The target is barstar, the ribonuclease (barnase) inhibitor, from Cyanophyceae.

Target sequence: MNNILATLQGDREPGIYTITGDLALDELIAACEERHFKLFVIEGDRIASKSDFLRESSQVMNFPDYFGANWDGFEECLTDLEWLPANGYVVLYLHPEHFATAQPDDWAVLISILRSAVEQWKDTESPLFVFLQPHPSSSIEFEKL

Starting antibody Fv, numbered sequentially along each chain: VH: QVQLQHSGGGLEQPGGSLRISCAASGFTVSDYEISWVRQAPGKGLQWVSTILGRKDGAHYADSVRGRFTVSRDTSKNMVYLQMNSLRVEDTALYYCVKHENNFQFWGQGTLVTVSS VL: DIQMTQSPATLSVSPGETVTLSCRASQSVGIYLAWYRHKAGQAPMILVSGGSVLYSGAPARFSGSGYGTEFTLTITSLQSEDFAVYYCLQQMGGKLTFGQGTKVEVK

The predicted pose of the binder on its target:
């Protein structure tokens, strides 16, 4: 948990990270409130497909009515977020292994979009952080916190 | 200090119009979502409308869509609710509400009464 | 549209008691739930954000729990200012939906 808070404070650059320690969700919520960061919590237990992911993420991120529910639309909305202005954005994706295992090709597309979005937000005053919390036995690996 | 000061409430007749206002201090209104929420006498809280941050855009409850318009004036740091075609059921205490990430900051409210 | 249902509608209790209020969402709202105390003549006061996070400055006797569709607010050792109406509020998807409120009144 302390590594996540330190990352939000600027000790690490924006990126995609794997959470390996205990997650105190209430501490993360409070830290985001303090910093005026938007926190998007994606509950992966209900996500095993591209259509599940697009439906859940569009609700959580309050995507506009013009959202086309496809990968191009998701990327456009994720790199826009003008309807949710903030000092930064945090995606917490819990149990991502269900999607990654069920549809690995679409999972790879999602990861490509998330990497691109993280880089695009670096050119702005509002960074994007992505934290994945897979089951400990999962093969999902990004820089560990 | 974040403050939200209301003005413009009063008595109107059904079919009339009224504009209520919310003056913000301690933050810039265009950086945040701002909502109007109302409470009719003896009723619970009801969401009315939200104006989006940085971008012109708004959401409305079905009961007010087409009759109410939310807007802002960034030079005066004000948010407005223009209420047209008023109905008796629009009688309520109206709050403006600043959105934070996971909670809302409330003003004290202004009373709108619609009666013949 | 998400419906928020609070129970009980009214609760009659004495000062110093501990009470638990419930809020149920018709579909998951994740963490996007807040609890407010509303006393007549005052603006609603935020107590709990994110379903479970005590808001800075809210009295420590309040605690929230829950995630998704089921949420509770617990008030230990009720004080005189706690006799009020309590609302749960969801903010998933950019719209605010309130429960109908729970009135906590003195026995």
């Amino acid at each position: 948990m302390n590594n996540i808070l330190a990352t939000l404070q600027g000790d690490r650059e924006p990126g995609i990270y794997t959470i390996t320690g205990d997650l105190a969700l209430d501490e993360l919520i409070a830290a985001c409130e303090e910093r005026h960061f938007k926190l998007f919590v994606i509950e992966g237990d209900r996500i095993a497909s591209k259509s599940d992911f697009l439906r859940e993420s569009s609700q959580v991120m309050n995507f506009p009515d013009y959202f086309g529910a496809n990968w191009d639309g998701f990327e456009e909305c994720l790199t826009d977020l003008e309807w949710l202005p903030a000092n930064g954005y945090v995606v917490l994706y819990l149990h991502p292994e269900h999607f990654a295992t069920a549809q690995p090709d679409d999972w790879a597309v999602l990861i490509s979009i998330l990497r691109s979005a993280v880089e695009q937000w670096k050119d702005t005053e509002s960074p994007l952080f992505v934290f994945l919390q897979p089951h400990p036995s999962s093969s999902i690996e990004f820089e560990k916190l | 200090q974040v403050q939200l000061q209301h003005s413009g409430g009063g008595l109107e007749q059904p079919g009339g119009s009224l504009r209520i206002s919310c003056a913000a201090s301690g933050f810039t209104v265009s950086d945040y979502e701002i909502s109007w929420v109302r409470q009719a006498p003896g009723k619970g809280l009801q969401w009315v409308s939200t104006i989006l941050g940085r971008k012109d855009g708004a959401h409305y409850a079905d009961s007010v869509r087409g009759r109410f318009t939310v807007s802002r004036d960034t030079s005066k740091n004000m948010v407005y609710l223009q209420m047209n075609s008023l109905r008796v059921e629009d009688t309520a205490l109206y709050y403006c509400v600043k959105h934070e990430n996971n909670f809302q900051f409330w003003g004290q409210g202004t009373l709108v009464t619609v009666s013949s | 549209d998400i419906q928020m249902t609070q129970s009980p509608a009214t609760l009659s209790v004495s000062p110093g008691e501990t009470v638990t209020l419930s809020c149920r969402a018709s579909q998951s709202v994740g963490i996007y739930l807040a609890w407010y105390r509303h006393k007549a003549g005052q603006a609603p006061m935020i107590l709990v954000s994110g379903g479970s996070v005590l808001y800075s400055g809210a009295p420590a006797r309040f605690s929230g729990s829950g995630y998704g569709t089921e949420f509770t607010l617990t008030i230990t050792s009720l004080q005189s200012e706690d006799f009020a109406v309590y609302y749960c509020l969801q903010q998933m998807g950019g719209k605010l939906t309130f429960g109908q409120g729970t009135k906590v009144e003195v026995k």

All structures and effects on binding are computed predictions that have not been tested experimentally.

## Round 1: light-chain G93->S

Predicted binding after light-chain G93->S is far worse than that of the starting design, which remains the current lead. This CDR-L3 glycine only grazes target Q59 and N62, and the serine variant has no reliable modeled pose. The loop may need glycine's small size or backbone freedom.

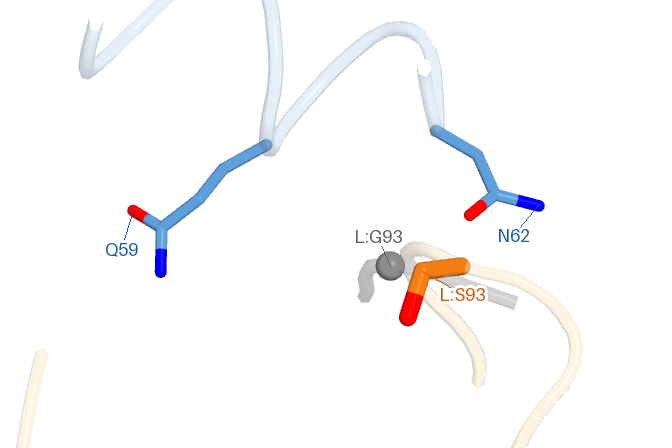
Light-chain G93->S overlaid on the earlier pose near target Q59 and N62, with the old side chain gray, the new one orange and target residues blue. Here and below, any dashes link polar atoms that lie close in one sampled model; the text counts only contacts that most of the models share.

## Round 2: heavy-chain D31->S

The heavy-chain D31->S variant is predicted to bind far less tightly than the current lead. The CDR-H1 aspartate makes only marginal contact with target P85, yet with serine the antibody cannot be placed confidently. The contacts do not explain so large a loss.

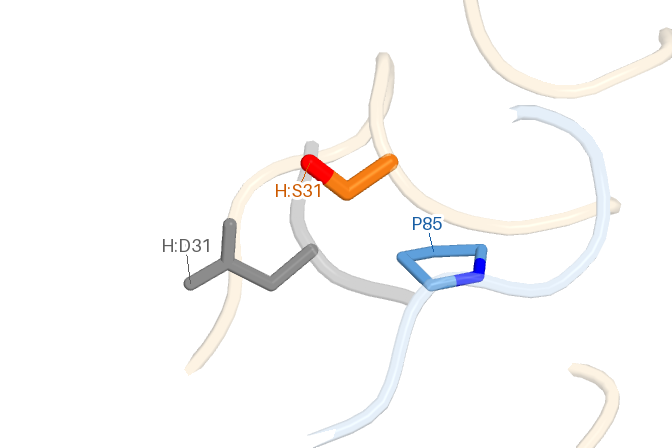
Heavy-chain D31->S beside target P85.

## Round 3: light-chain G94->N

With light-chain G94->N, the antibody is expected to rank above the current lead as a binder, and the edit is carried forward. In CDR-L3, glycine brushes target N62, while asparagine lightly touches both N62 and D65, a polar loop surface compatible with its amide.

Elsewhere, heavy-chain E33 gains a salt bridge to target K38, heavy-chain G53 a backbone hydrogen bond to target W83, and heavy-chain E100 packing against target H36. Packing is lost between heavy-chain N101 and target K38, heavy-chain F103 and target E33, and light-chain M92 and target V60. The benefit may therefore come from a resettling of the whole interface.

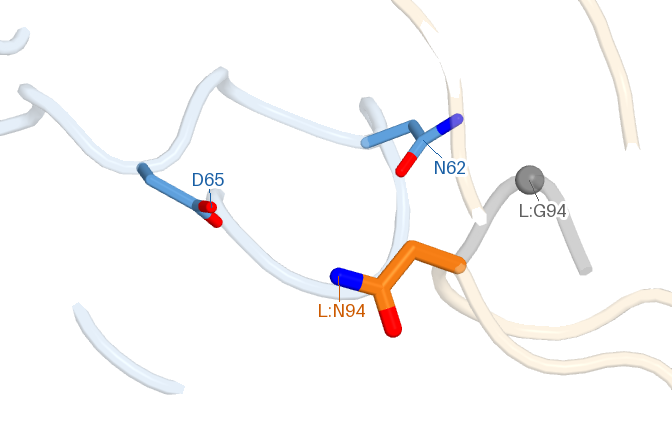
Light-chain G94->N beside target N62 and D65.

## Round 4: heavy-chain E33->M

Modeled binding after heavy-chain E33->M is far worse than that of the current lead. The CDR-H1 glutamate forms a salt bridge with target K38 and rests against L84. Uncharged methionine cannot form that bridge and only skims target N62, W83 and L84.

Heavy-chain G53 and N101 also lose their hydrogen bonds to the backbone of target W83 and F37, respectively, and heavy-chain R54 stops packing against target P85. The charge pair may help hold the surrounding loops in place.

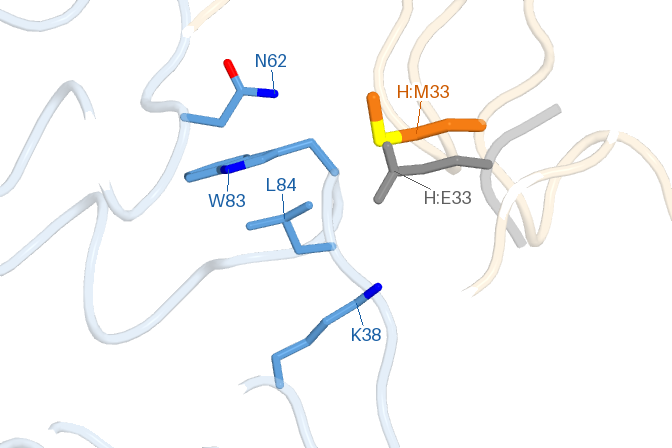
Heavy-chain E33->M with target K38, N62, W83 and L84.

## Round 5: heavy-chain F103->Y

The heavy-chain F103->Y variant is expected to bind much less tightly than the current lead. This CDR-H3 phenylalanine has no persistent target contact in the lead, yet adding a hydroxyl leaves the binding pose uncertain. Direct contacts offer no explanation.

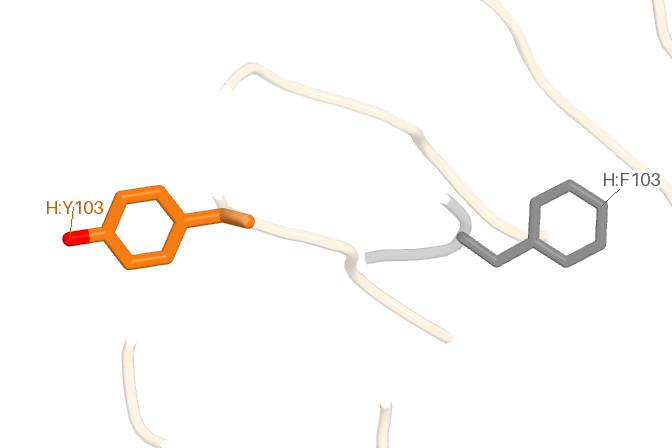
Heavy-chain F103->Y overlaid on the earlier pose, with no target residue close enough to draw.

## Round 6: light-chain Y32->M

With light-chain Y32->M, the antibody ranks far below the current lead in predicted binding. The CDR-L1 tyrosine hydrogen-bonds to the backbone of target strand residues L39 and V41. Methionine lacks a side-chain donor and makes no lasting contact.

Light-chain G93 gains a backbone hydrogen bond to target Q59, but the heavy chain loses its E33 salt bridge to target K38, its R54 packing against target P85 and its N101 hydrogen bond to target F37. The tyrosine seems to anchor more than its own loop.

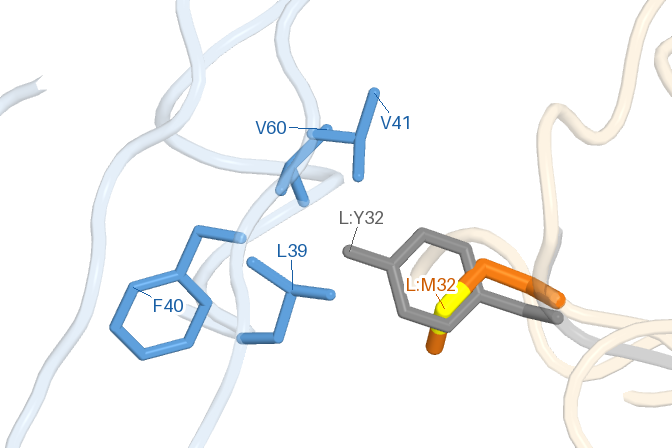
Light-chain Y32->M with target L39, F40, V41 and V60.

## Round 7: heavy-chain E33->R

Computed binding after heavy-chain E33->R is far worse than that of the current lead. A long, positive side chain replaces the glutamate that pairs with target K38 and contacts L84, and no dependable pose emerges. Repulsion from the lysine may compound the loss of the salt bridge.

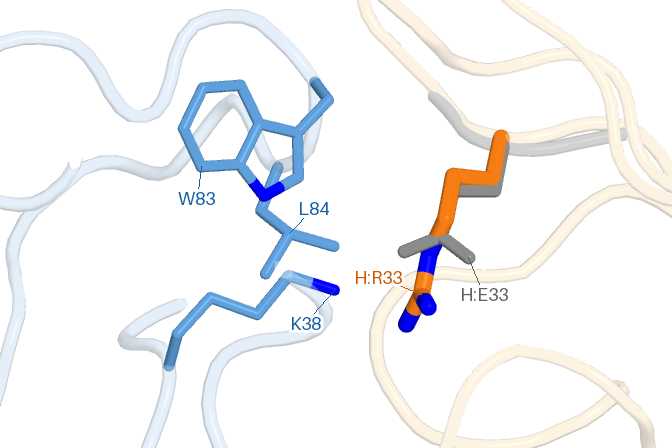
Heavy-chain E33->R overlaid on the earlier pose near target K38, W83 and L84.

## Round 8: light-chain Y32->F

Taken alone, light-chain Y32->F is predicted to give far weaker binding than the current lead. Phenylalanine keeps the ring but lacks the hydroxyl for bonding to the backbone of target L39 and V41, and the variant cannot be positioned reliably. Together with the methionine result, this suggests that hydrophobic bulk is insufficient without the hydroxyl.

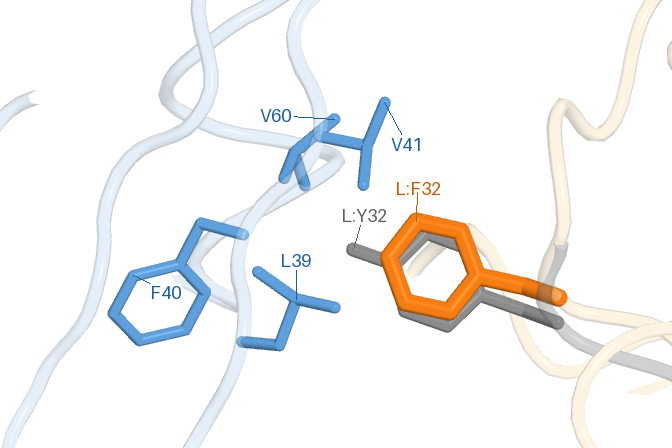
Light-chain Y32->F with target L39, F40, V41 and V60.

## Round 9: heavy-chain E33->V

With heavy-chain E33->V, the antibody is expected to rank far below the current lead as a binder. Valine might suit target L84 but cannot pair with K38, and the pose is unresolved. Methionine, arginine and valine all remove the negative charge, which is the likeliest shared cause of their losses.

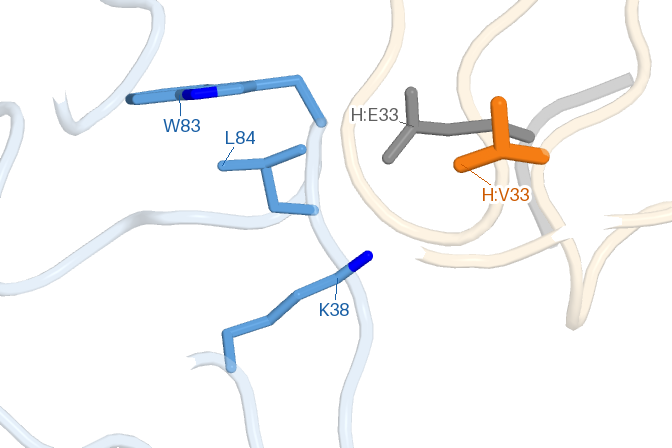
Heavy-chain E33->V overlaid on the earlier pose near target K38, W83 and L84.

## Round 10: heavy-chain D31->E

Predicted binding after heavy-chain D31->E is much worse than that of the current lead. Aspartate grazes target P85, and the longer glutamate grazes E82 as well. Heavy-chain L52 and K55 gain packing against target P64 and Y66, respectively, but heavy-chain E33 loses its salt bridge to target K38 and heavy-chain E100 its packing against target H36. Since serine also fares poorly, aspartate's combination of length and charge may support the interface indirectly.

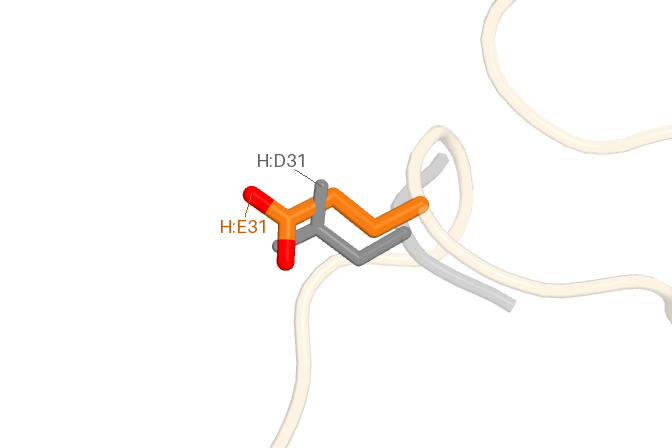
Heavy-chain D31->E with the old antibody overlaid on the new pose and no target residue close enough to draw.

## Round 11: light-chain I31->L

The light-chain I31->L variant is predicted to bind far less tightly than the current lead. The CDR-L1 isoleucine sits against target L25, I29, L39 and V41, a hydrophobic patch where helix meets strand. Leucine is similarly nonpolar but yields no well-defined pose, suggesting that the fit depends on where the side chain branches.

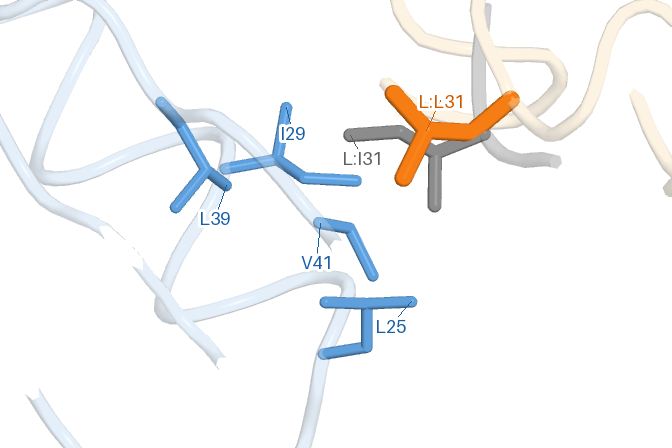
Light-chain I31->L with target L25, I29, L39 and V41.

## Round 12: heavy-chain G53->Y

With heavy-chain G53->Y, the antibody falls far below the current lead in modeled binding. The CDR-H2 glycine forms a backbone-to-backbone hydrogen bond with target W83, whereas the tyrosine variant has no trustworthy placement. A bulky ring may obstruct this close approach or alter the loop's shape.

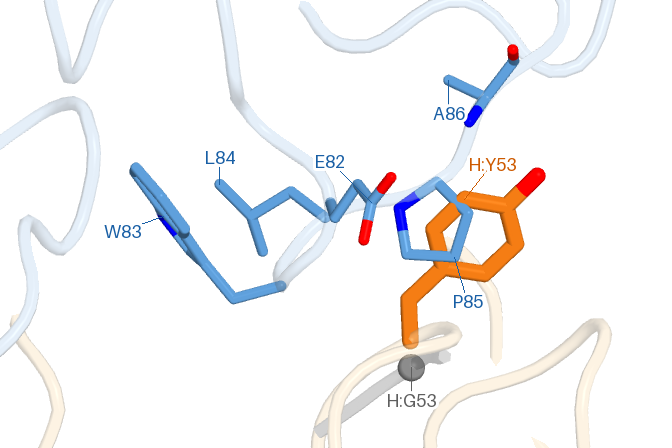
Heavy-chain G53->Y overlaid on the earlier pose near target E82, W83, L84, P85 and A86.

## Round 13: light-chain V53->I

Expected binding after light-chain V53->I is far worse than that of the current lead. The CDR-L2 valine lies against target helix residues D26, I29 and A30. With isoleucine the model finds no convincing pose, perhaps because this surface leaves no room for an extra carbon.

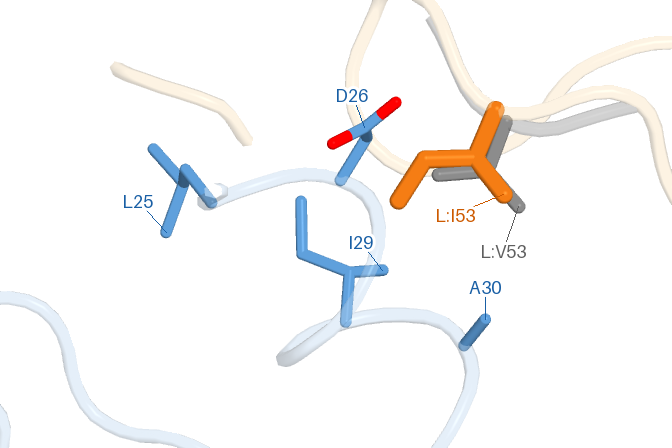
Light-chain V53->I overlaid on the earlier pose near target L25, D26, I29 and A30.

## Round 14: heavy-chain G57->I

The heavy-chain G57->I variant is predicted to bind more tightly than the current lead and replaces it. Glycine at this CDR-H2 position makes no sustained contact, whereas isoleucine packs against target P64 and W83. Covering their rings with a nonpolar side chain plausibly accounts for the gain.

Heavy-chain R54 also gains a backbone hydrogen bond with target E82, the light-chain G93 backbone bonds to target N62, and light-chain M92 regains contact with target V60. Heavy-chain N101 loses its hydrogen bond to target F37.

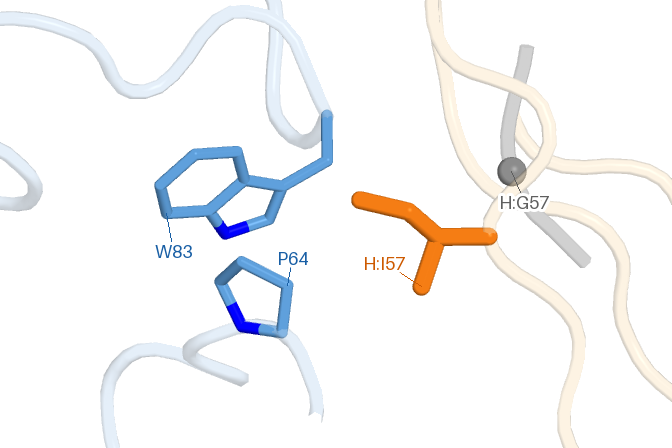
Heavy-chain G57->I beside target P64 and W83.

## Round 15: light-chain G30->T

With light-chain G30->T, the antibody is expected to rank above the current lead as a binder, and the edit is kept. The CDR-L1 glycine only brushes target E43, while threonine packs against V41, probably extending the nonpolar contact made by light-chain I31. Heavy-chain R54 gains packing against target E82. Target E43 loses a hydrogen bond from light-chain S28 and packing from light-chain Y67, apparently a tolerable cost.

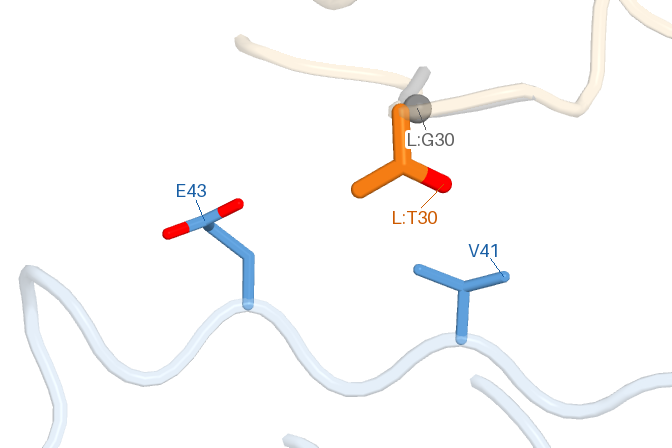
Light-chain G30->T beside target V41 and E43.

## Final design and target preferences

The best design combines light-chain G94->N, heavy-chain G57->I and light-chain G30->T. Its interface is confidently modeled, and its predicted binding is far better than that of the starting antibody.

Final sequence: VH: QVQLQHSGGGLEQPGGSLRISCAASGFTVSDYEISWVRQAPGKGLQWVSTILGRKDIAHYADSVRGRFTVSRDTSKNMVYLQMNSLRVEDTALYYCVKHENNFQFWGQGTLVTVSS VL: DIQMTQSPATLSVSPGETVTLSCRASQSVTIYLAWYRHKAGQAPMILVSGGSVLYSGAPARFSGSGYGTEFTLTITSLQSEDFAVYYCLQQMGNKLTFGQGTKVEVK

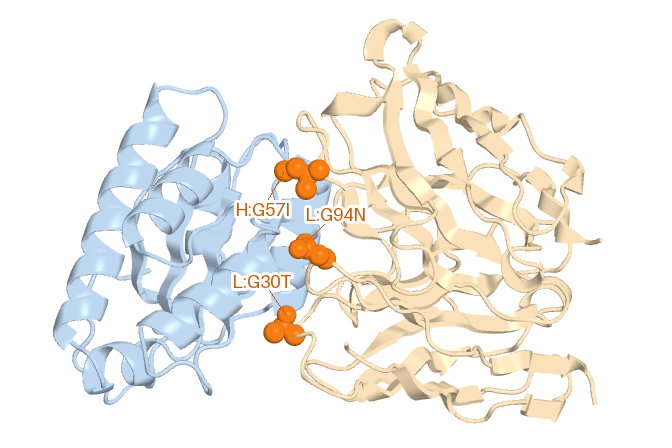
The final complex, with the target pale blue, the antibody pale orange and side chains that differ from the start shown as orange spheres.

On the light chain, the predictions favor a tyrosine at 32 to hydrogen-bond with the backbone of target L39 and V41. They also favor closely fitting, beta-branched side chains: threonine at 30 against target V41, isoleucine at 31 on the hydrophobic patch and valine at 53 against the helix. In CDR-L3, glycine at 93 and asparagine at 94 are preferred, and both hydrogen-bond to target N62 in the final model.

On the heavy chain, they favor glutamate at 33 opposite target K38, glycine at 53 beside the backbone of target W83 and hydrophobic isoleucine at 57 over target P64 and W83. Further polar contacts, not probed by edits, join heavy-chain K55 to target D80, heavy-chain E100 to target H36, light-chain Y67 to target E43, and both heavy-chain N102 and light-chain S49 to target E33.

The predictions argue against removing the charge of heavy-chain E33 or the hydroxyl of light-chain Y32, reshaping light-chain I31 or V53, and enlarging heavy-chain G53 or light-chain G93. Even conservative edits to heavy-chain D31 and F103 are disfavored, despite little direct contact. The predicted gains all come from replacing glycines that make little or no target contact, although light-chain G93 shows that such a position does not always accept a side chain.